# Shaping a nanobody against a VOC family protein

An aspartate on a surface helix marks the binding site on this target, a VOC family protein from Bacteroidota. Two glutamates and two phenylalanines lie nearby, making a surface that is part acidic and part hydrophobic.

Target sequence: MQTNSNKNNTTRFAPMLYLKNVADGIEFYKEAFNAKEIRRFSNDDGSVHVAEMTIENAMFHIHEEGSTTSKLSPATLGGTTTVLGIFVEDPDALMSKAIAAGATEISPMQDFDYGYRQGDIKDPFGHNWTFQKSI

Starting nanobody (VHH) sequence: QVQLQESGGGLVQPGGSLRLSCAASGSISGASFLGWYRQPPGKQREWVATIFRSGYLTYADSVKGRFAISRDNAKNTVYLQMNDLKPEDTAVYYCNAWQSGRSSWGQGTQVTVSS

Folding the sequences together gives this model.
């Protein structure tokens, strides 16, 4: 792994993933993707409204679904229009762990001519992920 | 640490049904999520279904509409109702529980779907 701390803090991308139940998401991503929960914000009834998560140093948010189409989970929509590509130190190990925990393999981990090693999964909530590294 | 034991496997004809049970030696309410997996002959173990703490259910595409996962917390038992069974459902079925980065697995129960 190569890091440059001064360059890592300028521009960041943090996708928002809609789920039917954020607490379920926190538990799954921690167990299956080695994610860490940074913080959560709860509703008055104790359900989780949104959580900030990281995989290694990459942040994403998981949010309870809303009533408008742009805020529906894949389970409600019947699909999604995005794939979340994440560069991680060991994508083979992470993909294997995710599959063992209930993710579905979409494409096997393999090397590509454009210089990446990539594998694709769909998580149990219907979000699509590419685990990858530069080669 | 939860100990798990599956039962209810057996030989069934195509189109038939089976209900698998997974008895836990401790409370299953502490698990982050519970699941069923299967290992077909000569193949790697594959995921079948998950039940989350909230009660949310997810299924592999190959079993959607035919299988139903459930649990009974009072009995510390997880179930897999399998309907419209097909020869490709032949496998050893395992239940598991996921908690704090560790998984607990049962010993497995054989399901054979054969004419």
């Amino acid at each position: 792994m190569q890091t440059n701390s001064n360059k890592n803090n300028t521009t960041r991308f943090a996708p928002m993933l809609y789920l039917k139940n954020v607490a379920d998401g926190i538990e799954f991503y921690k167990e299956a993707f080695n994610a860490k929960e940074i913080r959560r914000f709860s509703n008055d009834d104790g359900s989780v409204h949104v959580a900030e998560m990281t995989i290694e140093n990459a942040m994403f948010h998981i949010h309870e679904e809303g009533s408008t189409t742009s805020k529906l989970s894949p389970a409600t929509l019947g699909g999604t229009t995005t794939v979340l590509g994440i560069f991680v130190e060991d994508p083979d190990a992470l993909m294997s762990k995710a599959i063992a925990a209930g993710a579905t393999e979409i494409s096997p981990m393999q090397d590509f001519d454009y210089g990446y090693r990539q594998g694709d999964i769909k998580d149990p909530f219907g979000h699509n992920w590419t685990f990858q590294k530069s080669i | 640490q939860v100990q798990l034991q599956e039962s209810g496997g057996g030989l069934v004809q195509p189109g038939g049904s089976l209900r698998l049970s997974c008895a836990a030696s401790g409370s299953i309410s502490g698990a982050s999520f519970l699941g069923w997996y299967r290992q077909p002959p000569g193949k790697q173990r594959e995921w079948v279904a998950t039940i989350f703490r909230s009660g949310y259910l997810t299924y592999a595409d190959s079993v959607k509409g035919r299988f139903a996962i459930s649990r009974d917390n009072a009995k510390n038992t997880v179930y897999l109702q399998m309907n419209d069974l097909k020869p490709e459902d032949t496998a050893v079925y395992y239940c598991n529980a996921w908690q704090s980065g560790r998984s607990s697995w049962g010993q497995g129960t054989q399901v054979t779907v054969s004419s």

Every structure and effect described here is computed rather than measured. Residues are numbered sequentially along each chain, not by an antibody scheme.

In the starting design, our first lead, CDR2 meets that aspartate, target D24, while CDR1 lies against target E27, F28 and E31. CDR3 also reaches E31, and binder framework residue Y37 hydrogen bonds to the backbone of target A100, A101 and G102.

## 1. Y56R

Binder Y56, in CDR2, rests against target K20 and F125. With arginine here, the binder is predicted to hold the target far more loosely, and no reliable pose emerges. Losing the ring and placing a positive charge near K20 may both contribute.

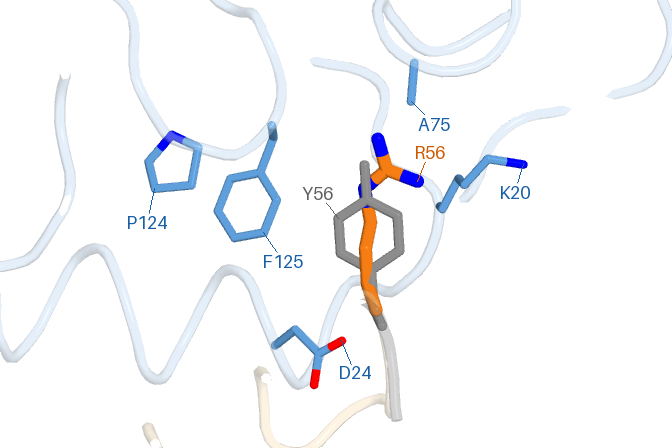
Y56R overlaid on the lead's pose near target K20 and F125, with the old side chain gray, the new one orange and target residues blue. Here and below, any dashes link polar atoms that lie close in one sampled model; the description keeps to bonds found in a majority of the models.

## 2. S54N

Binder S54, in CDR2, hydrogen bonds to target D24 through both backbone and side chain. When it becomes asparagine, what follows is a large predicted impairment. The complex cannot be modelled with confidence, perhaps because the larger amide crowds this close approach.

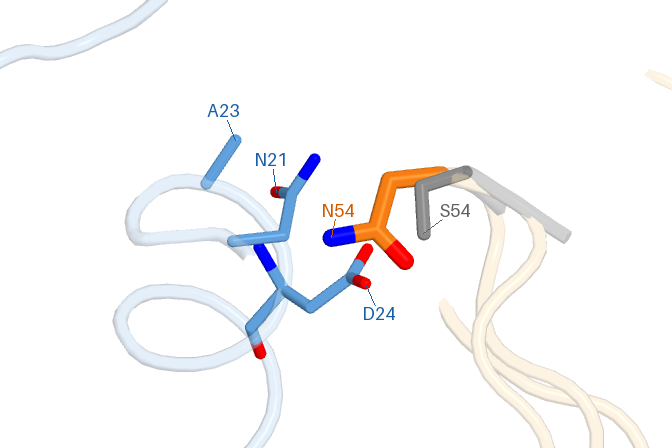
S54N overlaid on the lead's pose beside target N21, A23 and D24.

## 3. S32R

Binder S32, in CDR1, touches target E27. If it is replaced by arginine, predicted binding falls sharply. No dependable pose remains. Although the charge suits an acidic helix, the long side chain may not fit.

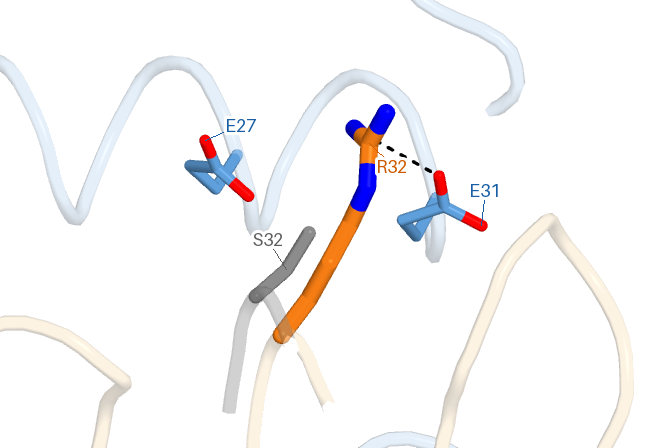
S32R beside target E27 and E31.

## 4. F33Y

Binder F33, in CDR1, nestles among target F28, E31 and A101. Tyrosine here is expected to lower affinity greatly, and leaves the binding geometry uncertain. The only addition is a hydroxyl, which may lack room or a hydrogen bonding partner.

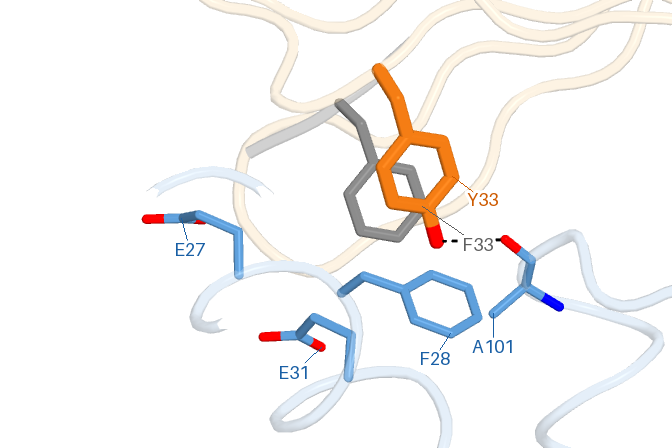
F33Y among target F28, E31 and A101.

## 5. S32A

Once alanine replaces binder S32 beside target E27, the modelled binder is neither appreciably tighter nor weaker. A32 still touches E27. Binder R53 gains packing against E27, while binder D61 loses its salt bridge to target K122. The serine hydroxyl appears dispensable, but the starting design remains the current lead.

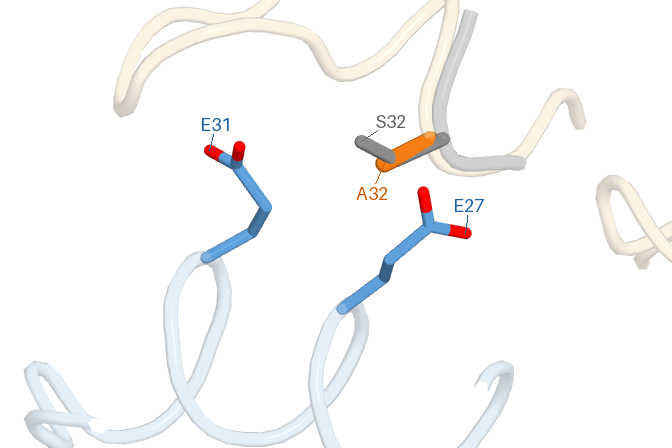
S32A beside target E27 and E31.

## 6. S32W and F33P

These replacements alter the CDR1 pair that touches target E27, F28, E31 and A101. The design is predicted to bind far more loosely, without a trustworthy pose. Tryptophan may be too bulky and proline may distort the loop, but their effects cannot be separated.

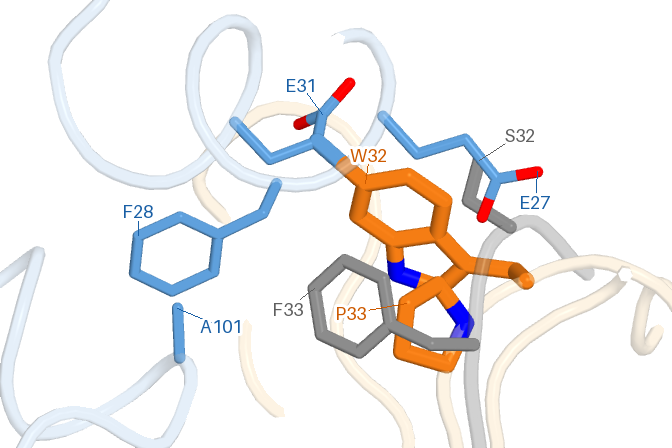
S32W and F33P near target E27, F28, E31 and A101.

## 7. R53K, Y56R and S100G

Binder R53, in CDR2, forms a salt bridge with target E27, and Y56 touches target K20 and F125. In CDR3, the S100 backbone hydrogen bonds to target E31. Replacing all three severely impairs computed binding and leaves the pose unresolved. Y56R is damaging alone, so we learn little about the other two.

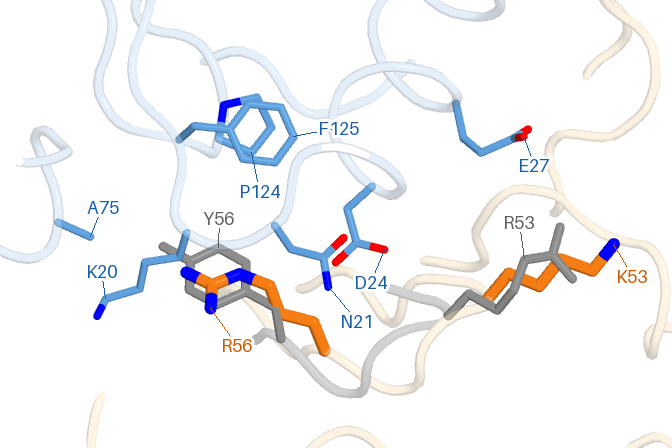
Y56R and R53K near target K20, D24, E27 and F125.

## 8. S32N, F52L and R53K

Binder S32 and R53 both meet target E27, while F52, in CDR2, lies against target D24, F28 and F125. If all three are replaced, predicted binding drops steeply. With no credible pose to inspect, loss of the ring that spans two target phenylalanines is only one possible cause.

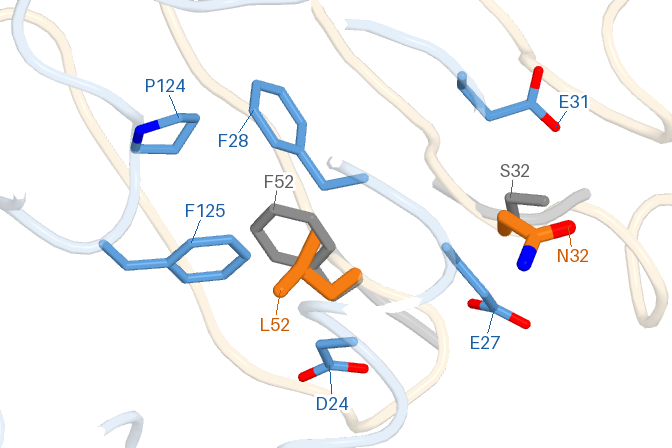
F52L and S32N overlaid on the lead's pose near target D24, E27, F28 and F125.

## 9. F52L and S54Y

This design changes binder F52, which touches target D24, F28 and F125, and S54, which hydrogen bonds to D24. The pair is expected to reduce affinity greatly, and gives no reliable arrangement. Leucine may leave a gap, or tyrosine may crowd the aspartate.

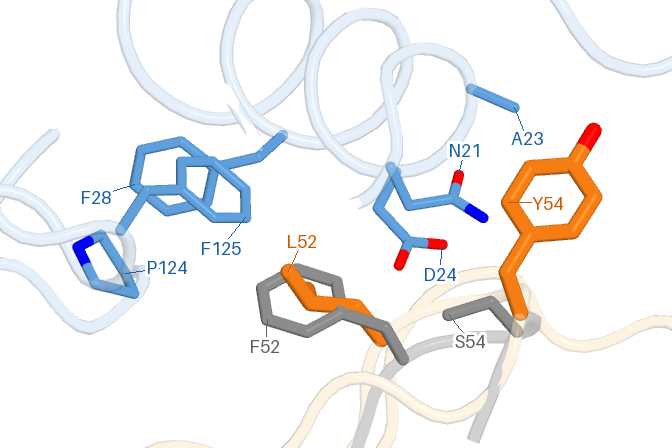
F52L and S54Y overlaid on the lead's pose near target D24, F28 and F125.

## 10. S32Q and G101L

Binder S32 touches target E27, and the backbone of binder G101, in CDR3, hydrogen bonds to target E31. Once both are replaced, the modelled binder becomes much weaker and its placement uncertain. Glutamine may be too long, or CDR3 may need the flexibility of glycine.

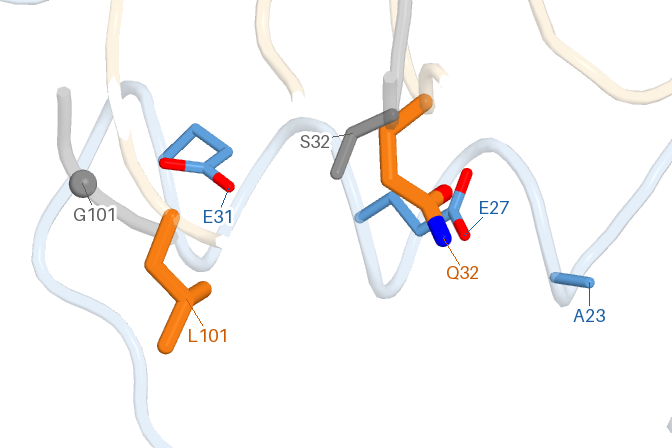
S32Q and G101L overlaid on the lead's pose near target E27 and E31.

## 11. S54A

Alanine removes the hydroxyl with which binder S54 hydrogen bonds to target D24. This design is predicted to bind more tightly.

A54 keeps the backbone bond to D24, and binder G55 adds another. At target E27, binder S32 gains a hydrogen bond and R53 gains packing. Given the result with asparagine, small size seems more important here than the hydroxyl. The S54A design becomes the current lead.

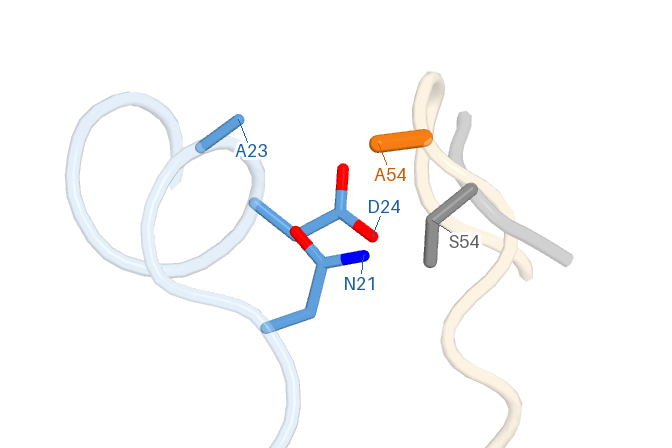
S54A beside target N21, A23 and D24.

## 12. F33M and Y56Q

In the current lead, binder F33 touches target F28, E31 and A101. Binder Y56 touches target K20, N21, D24 and F125, with a backbone bond to D24. Changing both impairs predicted binding.

M33 no longer reaches A101, and Q56 no longer reaches K20. Binder S32 loses hydrogen bonds to target E27 and E31, and G55 loses its bond to D24. These losses may outweigh new packing of binder W47 on target P124 and binder T58 on F125. Neither replacement can be blamed alone.

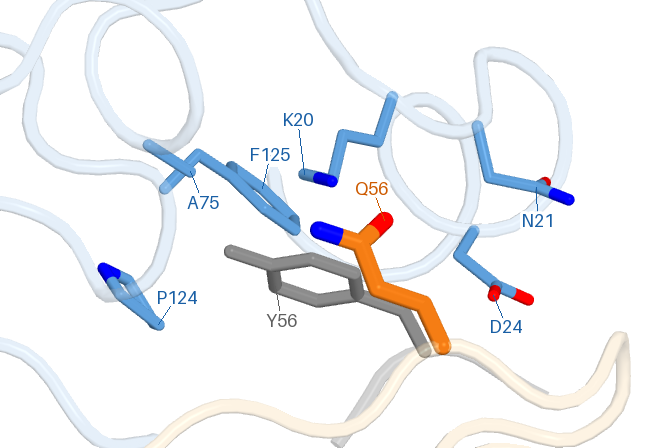
Y56Q near target K20, N21, D24 and F125.

## 13. A54S, Y56D and R102V

Binder A54 and Y56 make backbone bonds to target D24, with the tyrosine also reaching F125. Binder R102, in CDR3, only grazes target E31. If these three are replaced, computed binding goes down, so the S54A lead stands.

S54 bonds to D24 through its side chain instead of its backbone, and V102 makes no lasting contact. D56 hydrogen bonds to target N21 but leaves F125 and brings a negative charge close to D24. The contacts gained by binder S32, R53 and G55 in design 11 disappear. Repulsion is a plausible cause, though it is not isolated.

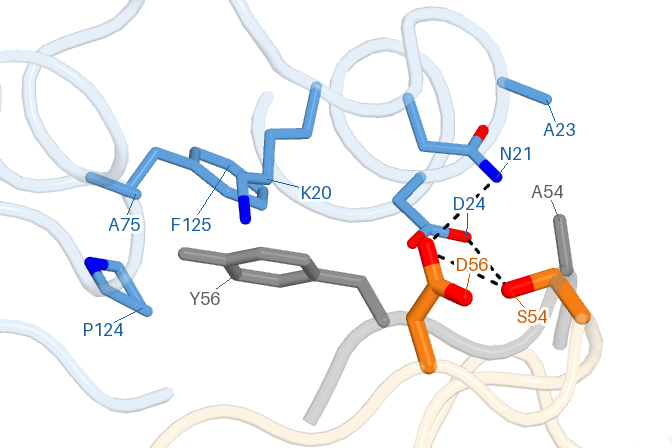
Y56D and A54S near target N21, D24 and F125.

## 14. G30S, A54S and Y56Q

Binder G30, in CDR1, has no persistent target contact. A54 and Y56 make backbone bonds to target D24, and Y56 also touches target K20, N21 and F125. Together, the replacements are expected to raise affinity greatly, and this design becomes the current lead.

S54 bonds to D24 through backbone and side chain, while Q56 adds a side-chain bond to D24 and touches F125. S30 has no steady partner on the target. Binder W47 gains contact with target P124, although S32 and G55 lose their hydrogen bonds to the target.

Neutral donors gathered around the aspartate may explain the gain. Q56 lacks this side-chain bond in design 12, so its value probably depends on its surroundings, and an indirect effect of S30 remains possible.

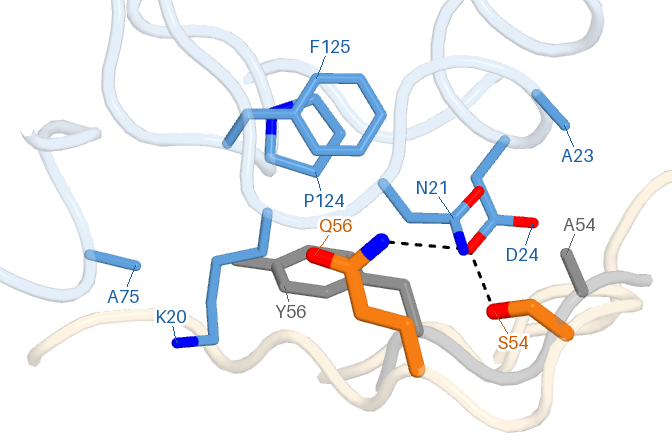
Y56Q and A54S near target N21, D24 and F125.

## 15. F33M and Q99I

Binder F33 touches target F28, E31 and A101, whereas Q99, in CDR3, has no consistent contact. Once both are replaced, the modelled binder becomes tighter, and both replacements are kept.

M33 retains F28 and E31, and I99 does not settle against the target. Binder W98 loses contact with target A100 and A101, and binder G101 loses its bond to E31. These contacts do not explain the improvement. Since F33M also appears in design 12, methionine cannot be called better in general.

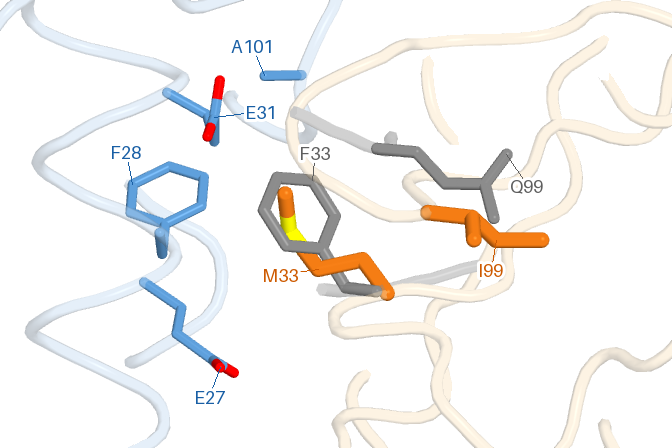
F33M and Q99I with target E27, F28, E31 and A101.

## What the target wants from a binder

Design 15 is the best overall. It carries G30S, F33M, Y56Q and Q99I, with position 54 back to serine, and is predicted to bind far more tightly than the start.

Final sequence: QVQLQESGGGLVQPGGSLRLSCAASGSISSASMLGWYRQPPGKQREWVATIFRSGQLTYADSVKGRFAISRDNAKNTVYLQMNDLKPEDTAVYYCNAWISGRSSWGQGTQVTVSS

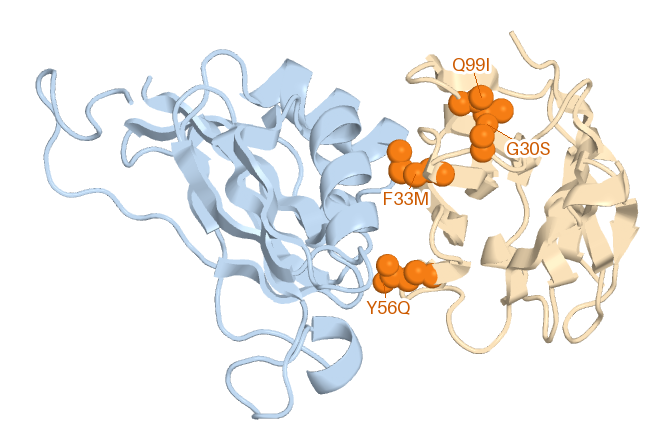
The final complex, with the target pale blue, the binder pale orange and side chains that differ from the start as orange spheres.

The predictions favor neutral hydrogen bond donors around target D24, with a small residue at binder position 54 and, in the best combination, serine there and glutamine at 56. Beside target E27, they favor serine or alanine at 32, and every lead keeps the R53 salt bridge. Hydrophobic contact comes from binder F52 against target F28, P124 and F125, and from phenylalanine or, in a suitable background, methionine at 33.

Positions that were never varied complete the confidently modelled interface. Binder Y37 bonds to the backbone of target A100 through G102, W47 and T58 rest on target P124, D61 pairs with target K122, and W98 lies against target E31.

The predictions disfavor arginine at binder position 32 or 56, tyrosine at 33 and asparagine at 54. Less directly, the combined replacements also argue against other large residues at 32 and 54, a negative charge at 56, proline at 33, and giving up binder F52 or G101.